# Minibinder variants against oxaloacetate tautomerase oaa1

The target is the mitochondrial oxaloacetate tautomerase oaa1 from Schizosaccharomyces.

Target sequence: MLSRAGKVVCIGRNYAAHIRELNNPFPTKPFFFLKPTSAIVEPGHGNLIIPPDVSAHYEVELGLIMKDRLPARRPVSSNSWLDSIGAYFVGIDMTARNIQNEAKKKGLPWSFAKGYDTFLPVGPIIPKHLIPDPHNVILELSLNGKVVQKDSTSLMLNKIPKIFSSITEAMSLNPGDLVLTGTPKGVGPVVPGDILSARLLTAQEQEIIPSKFEIKAEKCD

Starting binder sequence: DDDDDLVSFLKPYYKSFDSPEEMAQYLLDSLRAYLNTNLTPEQRAEIIRVYADYIRAVLRLARQ

The two are predicted to dock like this:
């Protein structure tokens, strides 16, 4: 069902340790990019396809599914922003890192780095009531059974109300739109034959069910 | 009020289907695909329960 979203709006550089691990400058304000909905792979609907000459990197993120419209150029309430979220998901913001690095150097868009088919594997829709506070859950990603990303969403530099208000400076968020909230530290490469598994944990490190999914990487010829 | 959080959440997607039957079939196909992945019995049981809730919400939308 997530593949029927209107758009996917992604925040860049929203975790301090992730910014440092890539040697990026700390932003003075959040910046955003889009992933096309054609990049989405729902659980059990296929593999992650790694194109030739692409250094594919994983980035686990908390996803938001919008329930209400947030109009462009209107204030976002600090007291009711949570009501505009209908549900959550875990997504893997797959990135062609070599292409992204070239785009950064040349001042080019990130559309190719972020927008390949299969470059947004997503988990199931997580019912809203299972996550009372989206700033207090733990993102976990494993590569071939080994945990490679595990950090709390409390580490977000820009909390969700700020994410919403920043997006709506430019564009409305419509019901059914998806928002990716950034990735913690520990990003790294994926090669053909690898298996990625992602889930969401409570602050007490218990799995939120349903949240878990896995996806196998394959080579594109 | 007859608004339900789940009904309100699913309402934007409901319009993208040709019928309630098509949306229900999509949810059943999605459930089957997910159940064919590497899951524990507890994970399977919860996923079935959650997708059953989605299908019930589709039926409520169809009655509105």
């Amino acid at each position: 069902m997530l593949s029927r979203a209107g758009k996917v709006v992604c925040i860049g550089r929203n975790y301090a340790a992730h910014i440092r691990e890539l040697n990026n400058p700390f932003p003075t304000k959040p910046f955003f990019f889009l992933k096309p909905t054609s990049a989405i792979v729902e659980p059990g609907h296929g593999n992650l396809i790694i194109p030739p000459d692409v250094s594919a990197h994983y980035e686990v993120e908390l996803g938001l599914i919008m329930k209400d419209r947030l109009p462009a150029r209107r204030p976002v309430s600090s007291n009711s922003w949570l009501d505009s979220i209908g549900a959550y998901f875990v997504g893997i913001d797959m990135t062609a890192r070599n292409i992204q690095n070239e785009a950064k150097k040349k001042g080019l868009p990130w559309s190719f780095a972020k927008g390949y088919d299969t470059f947004l594997p997503v988990g199931p829709i997580i019912p809203k009531h299972l996550i009372p506070d989206p700033h207090n859950v733990i993102l976990e990603l494993s590569l071939n059974g080994k945990v490679v990303q595990k950090d709390s969403t409390s580490l977000m530099l820009n909390k969700i109300p700020k994410i919403f208000s920043s997006i709506t400076e430019a564009m409305s968020l419509n019901p059914g739109d998806l928002v990716l909230t950034g990735t913690p530290k520990g990003v790294g490469p994926v090669v053909p034959g690898d298996i990625l598994s992602a889930r969401l944990l409570t602050a007490q490190e218990q799995e939120i069910i349903p949240s878990k999914f896995e996806i196998k990487a394959e080579k594109c010829d | 009020d007859d608004d339900d959080d789940l009904v309100s959440f699913l309402k934007p997607y409901y319009k993208s289907f040709d019928s309630p039957e098509e949306m229900a079939q999509y949810l059943l196909d999605s459930l089957r695909a997910y159940l064919n992945t590497n899951l524990t019995p507890e994970q399977r049981a919860e996923i079935i329960r959650v997708y059953a809730d989605y299908i019930r919400a589709v039926l409520r939308l169809a009655r509105q």

All structures and effects on binding described here are computational predictions, not measurements.

## 1. Y13F and Y54F

Y13F with Y54F is predicted to be neutral relative to the starting design. Removing the hydroxyls costs hydrogen bonds to the backbone of target G176 and I125, respectively. However, F13 in helix 1 still lies against target M1, R4, I65 and G176, and F54 in helix 3 against I125, suggesting that the rings matter more than the hydroxyls. The starting design remains the working design.

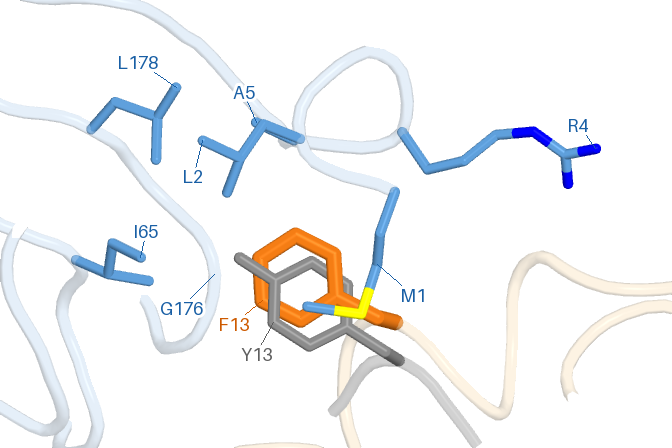
Y13F near target M1, R4, I65 and G176, with the old side chain gray, the new one orange and target residues blue. Only one of the repeated predictions is pictured each time, with dashes for its possible hydrogen bonds; some don't hold up in repeat predictions, and the text doesn't count them.

## 2. D5K and F9R

Together, D5K and F9R are predicted to be strongly deleterious. In helix 1, D5 only grazes target K67, whereas F9 covers a largely nonpolar patch formed by target I65, G86, A87 and I125. The variant cannot be placed reliably on the target. Charge on that patch is a plausible cause, although K5 could also repel K67. Both edits are dropped.

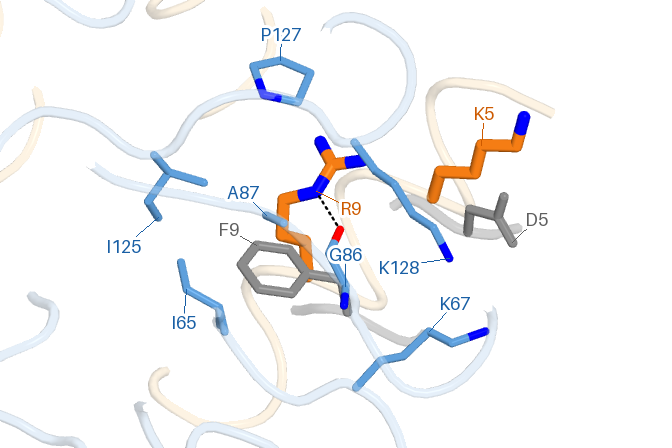
F9R and D5K with target I65, K67, G86, A87 and I125.

## 3. F17N and E46D

The pair F17N and E46D is predicted to be tolerated, with no net gain. The binder loop after helix 1 loses the contact between F17 and target R4, while the shorter D46 in helix 3 still reaches target I209. The F17 contact appears dispensable here, and the working design is unchanged.

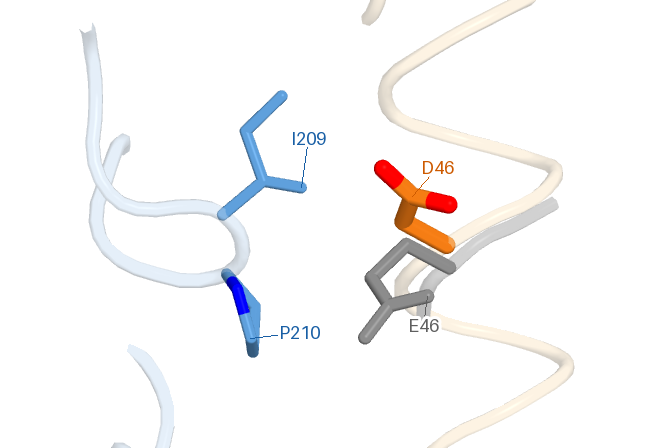
E46D beside target I209 and P210.

## 4. F9N and Y13Q

Combining F9N with Y13Q is predicted to be severely damaging. The original rings lie one turn apart on helix 1 and both touch target I65, with F9 extending to I125 and Y13 to M1. With polar amides in their place, no dependable binding mode emerges, probably because this nonpolar surface is poorly covered. Neither edit is kept.

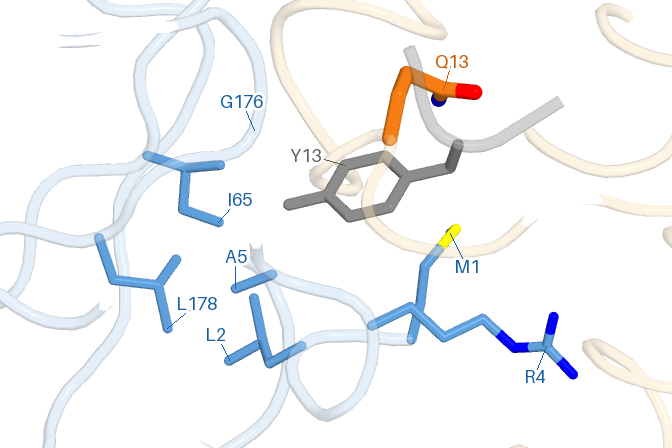
Y13Q near target M1, R4, I65 and G176, with the variant laid onto the earlier design's pose.

## 5. A33T and T37Q

For A33T plus T37Q, the predicted effect is neutral. T33 in helix 2 adds target P43 to the G44 contact made by alanine. In the following loop, T37 scarcely reaches the target, whereas Q37 rests on target K212 and hydrogen bonds to its backbone. These additions bring no clear advantage and are not retained.

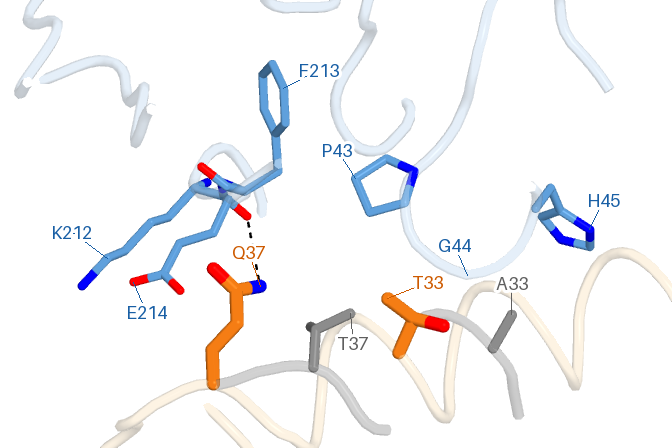
A33T and T37Q with target P43, G44 and K212.

## 6. L27A and V50R

L27A and V50R are jointly predicted to be tolerated. Shortening L27 in helix 2 nearly removes its contact with target M1, but binder M23 now touches that residue, perhaps compensating. In helix 3, R50 keeps valine's contact with target P127 and loses P210. With no improvement, the working design stands.

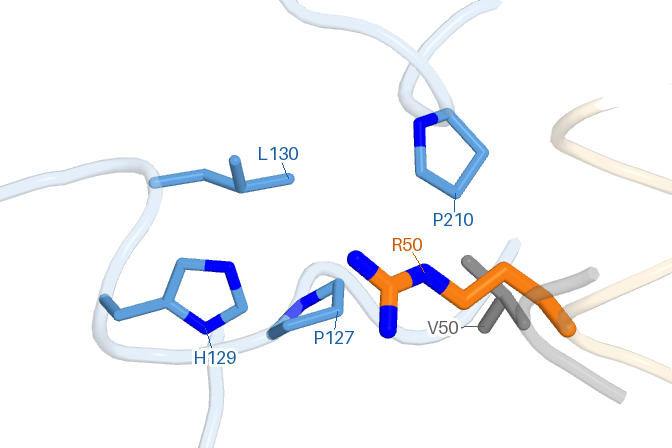
V50R near target P127, H129, L130 and P210.

## 7. L10F and Y13F

L10F together with Y13F is predicted to be beneficial. F10 in helix 1 meets target M1, as leucine did, and binder F17 now joins it there. F13 stays against target M1, I65 and G176 but loses the R4 contact and the hydrogen bond to G176. Methionine's flexible, sulfur-containing side chain pairs well with aromatic rings, so a better enclosure of M1 may explain the gain. Both edits enter the working design.

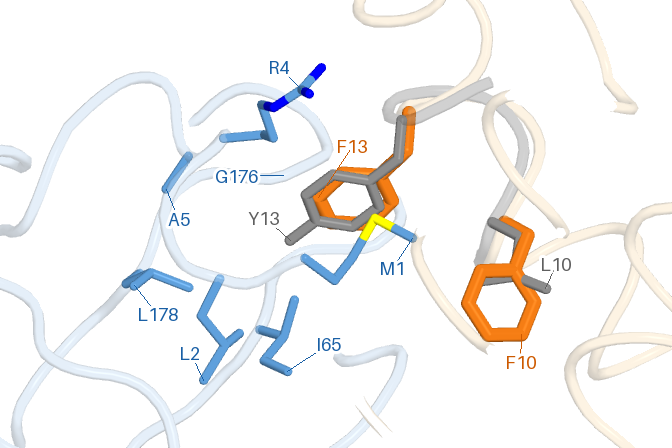
L10F and Y13F around target M1, R4, I65 and G176.

## 8. F17Y and E46M

A deleterious effect is predicted for F17Y with E46M. Y17 in the loop touches target M1 and R4, and M46 in helix 3 touches target I209, just as their predecessors did. Helix 2 loses contacts with target R4 and G44 while others form elsewhere, so the contacts offer no clear explanation. Both edits are set aside.

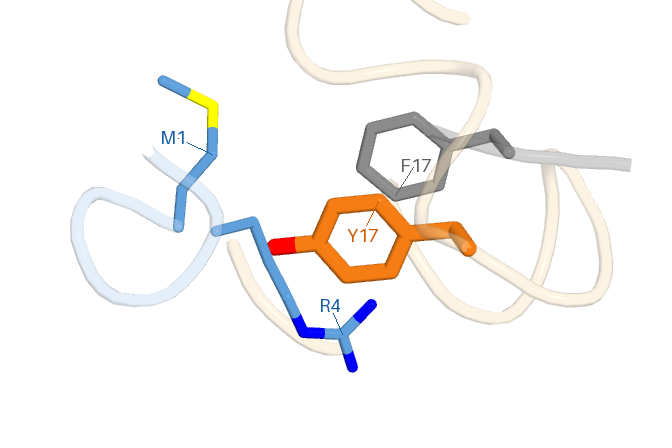
F17Y beside target M1 and R4.

## 9. D2V and Y34S

D2V combined with Y34S is predicted to be damaging. Neither aspartate nor valine at binder position 2 holds a stable contact here. Y34 in helix 2 lies against target P43 and P124 and hydrogen bonds to the K212 backbone, all of which serine gives up. Binder Y26 also loses its hold on target M1. Aromatic rings stack well on proline, making the missing ring a plausible cause. The working design stays as it is.

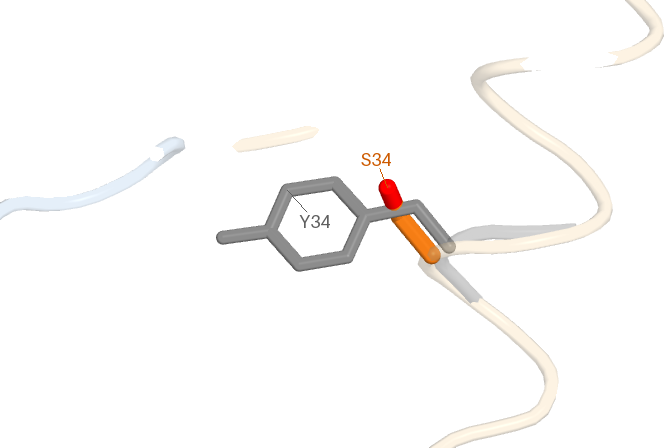
Y34S, with the old binder laid onto the new pose and no target residue close enough to be drawn.

## 10. Y26D and Y54F

Y26D paired with Y54F is predicted to be advantageous. D26 in helix 2 keeps a hydrogen bond to the backbone of target M1 but gives up tyrosine's packing against M1 and R4 and its hydrogen bond to E42. A carboxylate may suit the positive charge around the target's N-terminus and R4. F54 remains against target I125 and P127, while binder Y51 takes over the hydrogen bond to the I125 backbone. The separate contributions are unresolved, and both edits are carried forward.

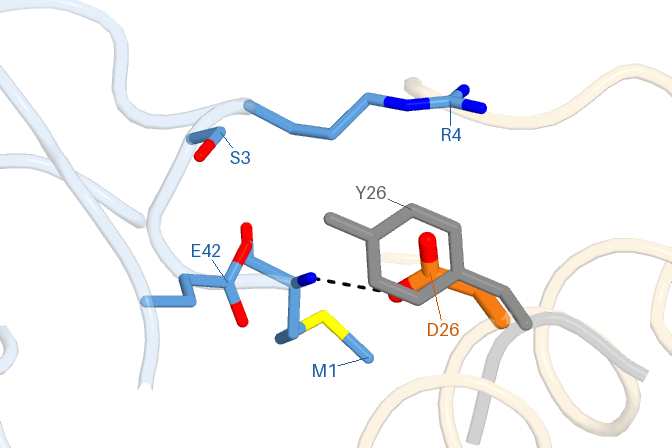
Y26D with target M1, S3, R4 and E42.

## 11. M23K, S30H and Q43M

The combination of M23K, S30H and Q43M is predicted to be strongly deleterious. In helix 2, K23 loses methionine's contact with target M1, and binder L27 also leaves M1. H30 preserves serine's hydrogen bond to target E42 and presses against that residue. M43 in helix 3 still touches target I209 but loses the hydrogen bond to E207. Charge near the M1 cluster, or extra bulk at position 30, may displace helix 2, which also loses contacts with target P43 and G44. No edit is kept.

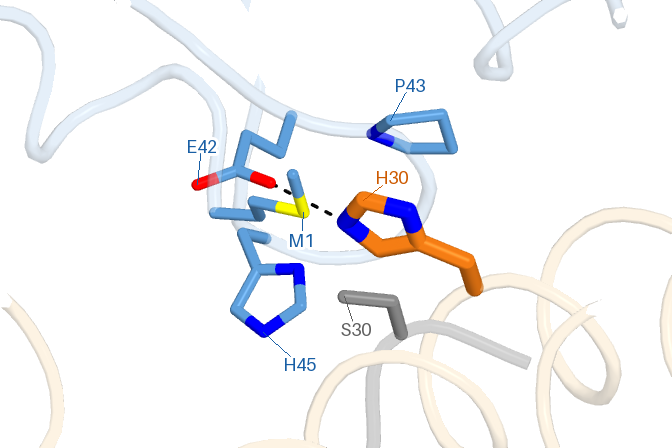
S30H among target M1, E42, P43 and H45.

## 12. D2V, S16T and A33Y

Introducing D2V, S16T and A33Y is predicted to be beneficial. V2 touches target H129, whereas aspartate had no stable partner. At the end of helix 1, T16 keeps the backbone hydrogen bond to target R4 and adds packing against it. Y33 extends alanine's G44 contact to target P43 and hydrogen bonds to the E214 backbone. The broader coverage may outweigh lost hydrogen bonds to target K212 and E207, and the approach of binder D26 to the like-charged target E42. All three edits join the working design.

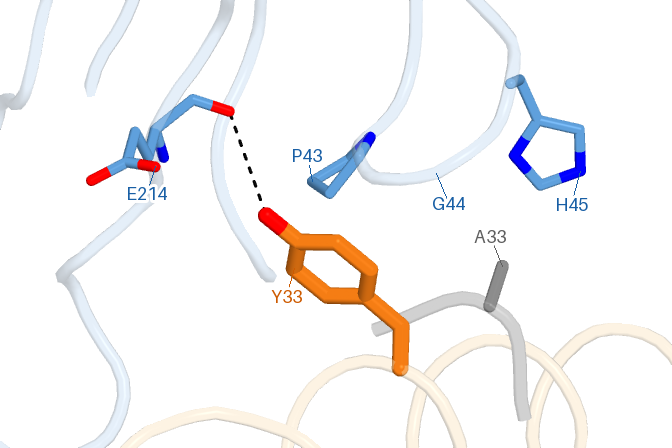
A33Y with target P43, G44, H45 and E214.

## 13. D5E, S30T and N38H

D5E, S30T and N38H are collectively predicted to be neutral. None of the replaced residues has a persistent contact in the working design. E5 only brushes target K67 and K128, T30 only brushes target P43 and P124, and H38 in the loop stays unengaged. Such marginal contacts probably add little, and the edits are not adopted.

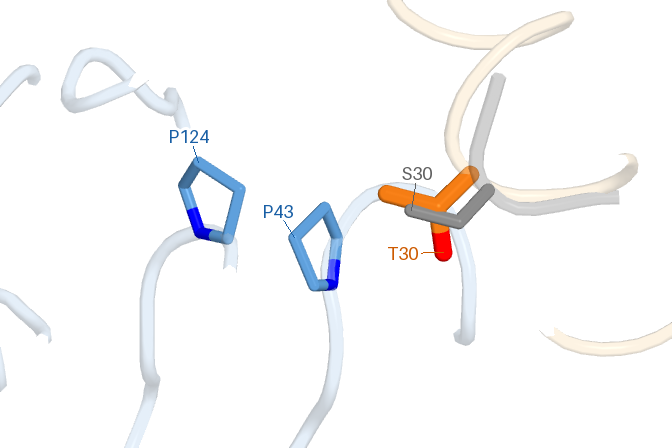
S30T near target P43 and P124.

## 14. S8E, Y34S and F54Y

A variant carrying S8E, Y34S and F54Y is predicted to be damaging. E8 in helix 1 has less contact with target K67 than serine did, despite its complementary charge. S34 again loses the packing against target P43 and P124, while Y54 restores the hydrogen bond to the target I125 backbone. The decline in both Y34S variants suggests that this ring matters, although it is never removed alone. The working design is retained.

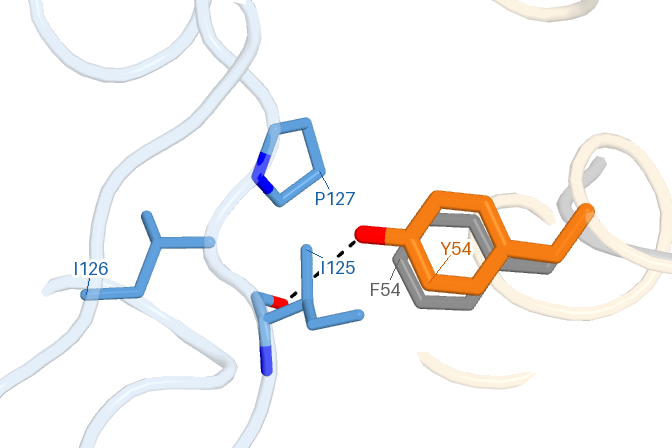
F54Y beside target I125, I126 and P127.

## 15. L27F, Y33L and F54R

L27F with Y33L and F54R is predicted to be deleterious. F27 touches target M1 as leucine did, but binder F10 loses its contact there. L33 keeps target P43 while losing G44 and the E214 hydrogen bond. R54 touches target I125 and hydrogen bonds to its backbone but no longer covers P127. Poorer coverage at any of these sites could contribute, and the edits are discarded.

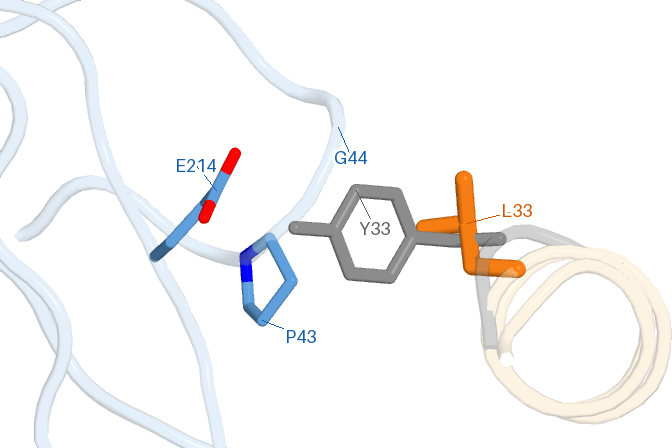
Y33L with target P43, G44 and E214.

## Best design and target preferences

Variant 12 is the best design, carrying D2V, L10F, Y13F, S16T, Y26D, A33Y and Y54F. Its interface is modelled with confidence, and its predicted binding is far better than that of the starting design.

Final binder sequence: DVDDDLVSFFKPFYKTFDSPEEMAQDLLDSLRYYLNTNLTPEQRAEIIRVYADFIRAVLRLARQ

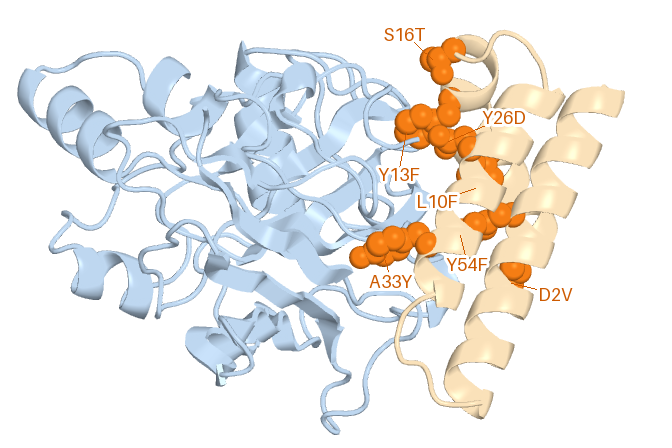
The final complex, with the target pale blue, the binder pale orange and side chains that differ from the start shown as orange spheres.

The predictions favor an aromatic face on binder helix 1, with F9 over target I65, G86, A87 and I125, and F10 and F13 against target M1. Binder F17, M23 and L27 complete the nonpolar cluster around M1, although variants lacking F17 or L27 are tolerated in the starting design. At its edge, the favored design has small polar side chains, with T16 at target R4 and D26 at the M1 backbone.

Rings are also favored at binder positions 33 and 34, against target P43, G44 and P124, and at position 54, against target I125 and P127. Hydroxyls appear unnecessary at binder positions 13 and 54, and positions 37, 46 and 50 accept some variation.

Since edits always come in combination, preferences at single positions remain inferences. The predictions argue most strongly against variants that put charged or polar residues in place of the rings at binder positions 9 and 13, and against combining lysine at 23 with histidine at 30 and methionine at 43. They also disfavor variants that strip the ring from position 34, or from 33 and 54 together.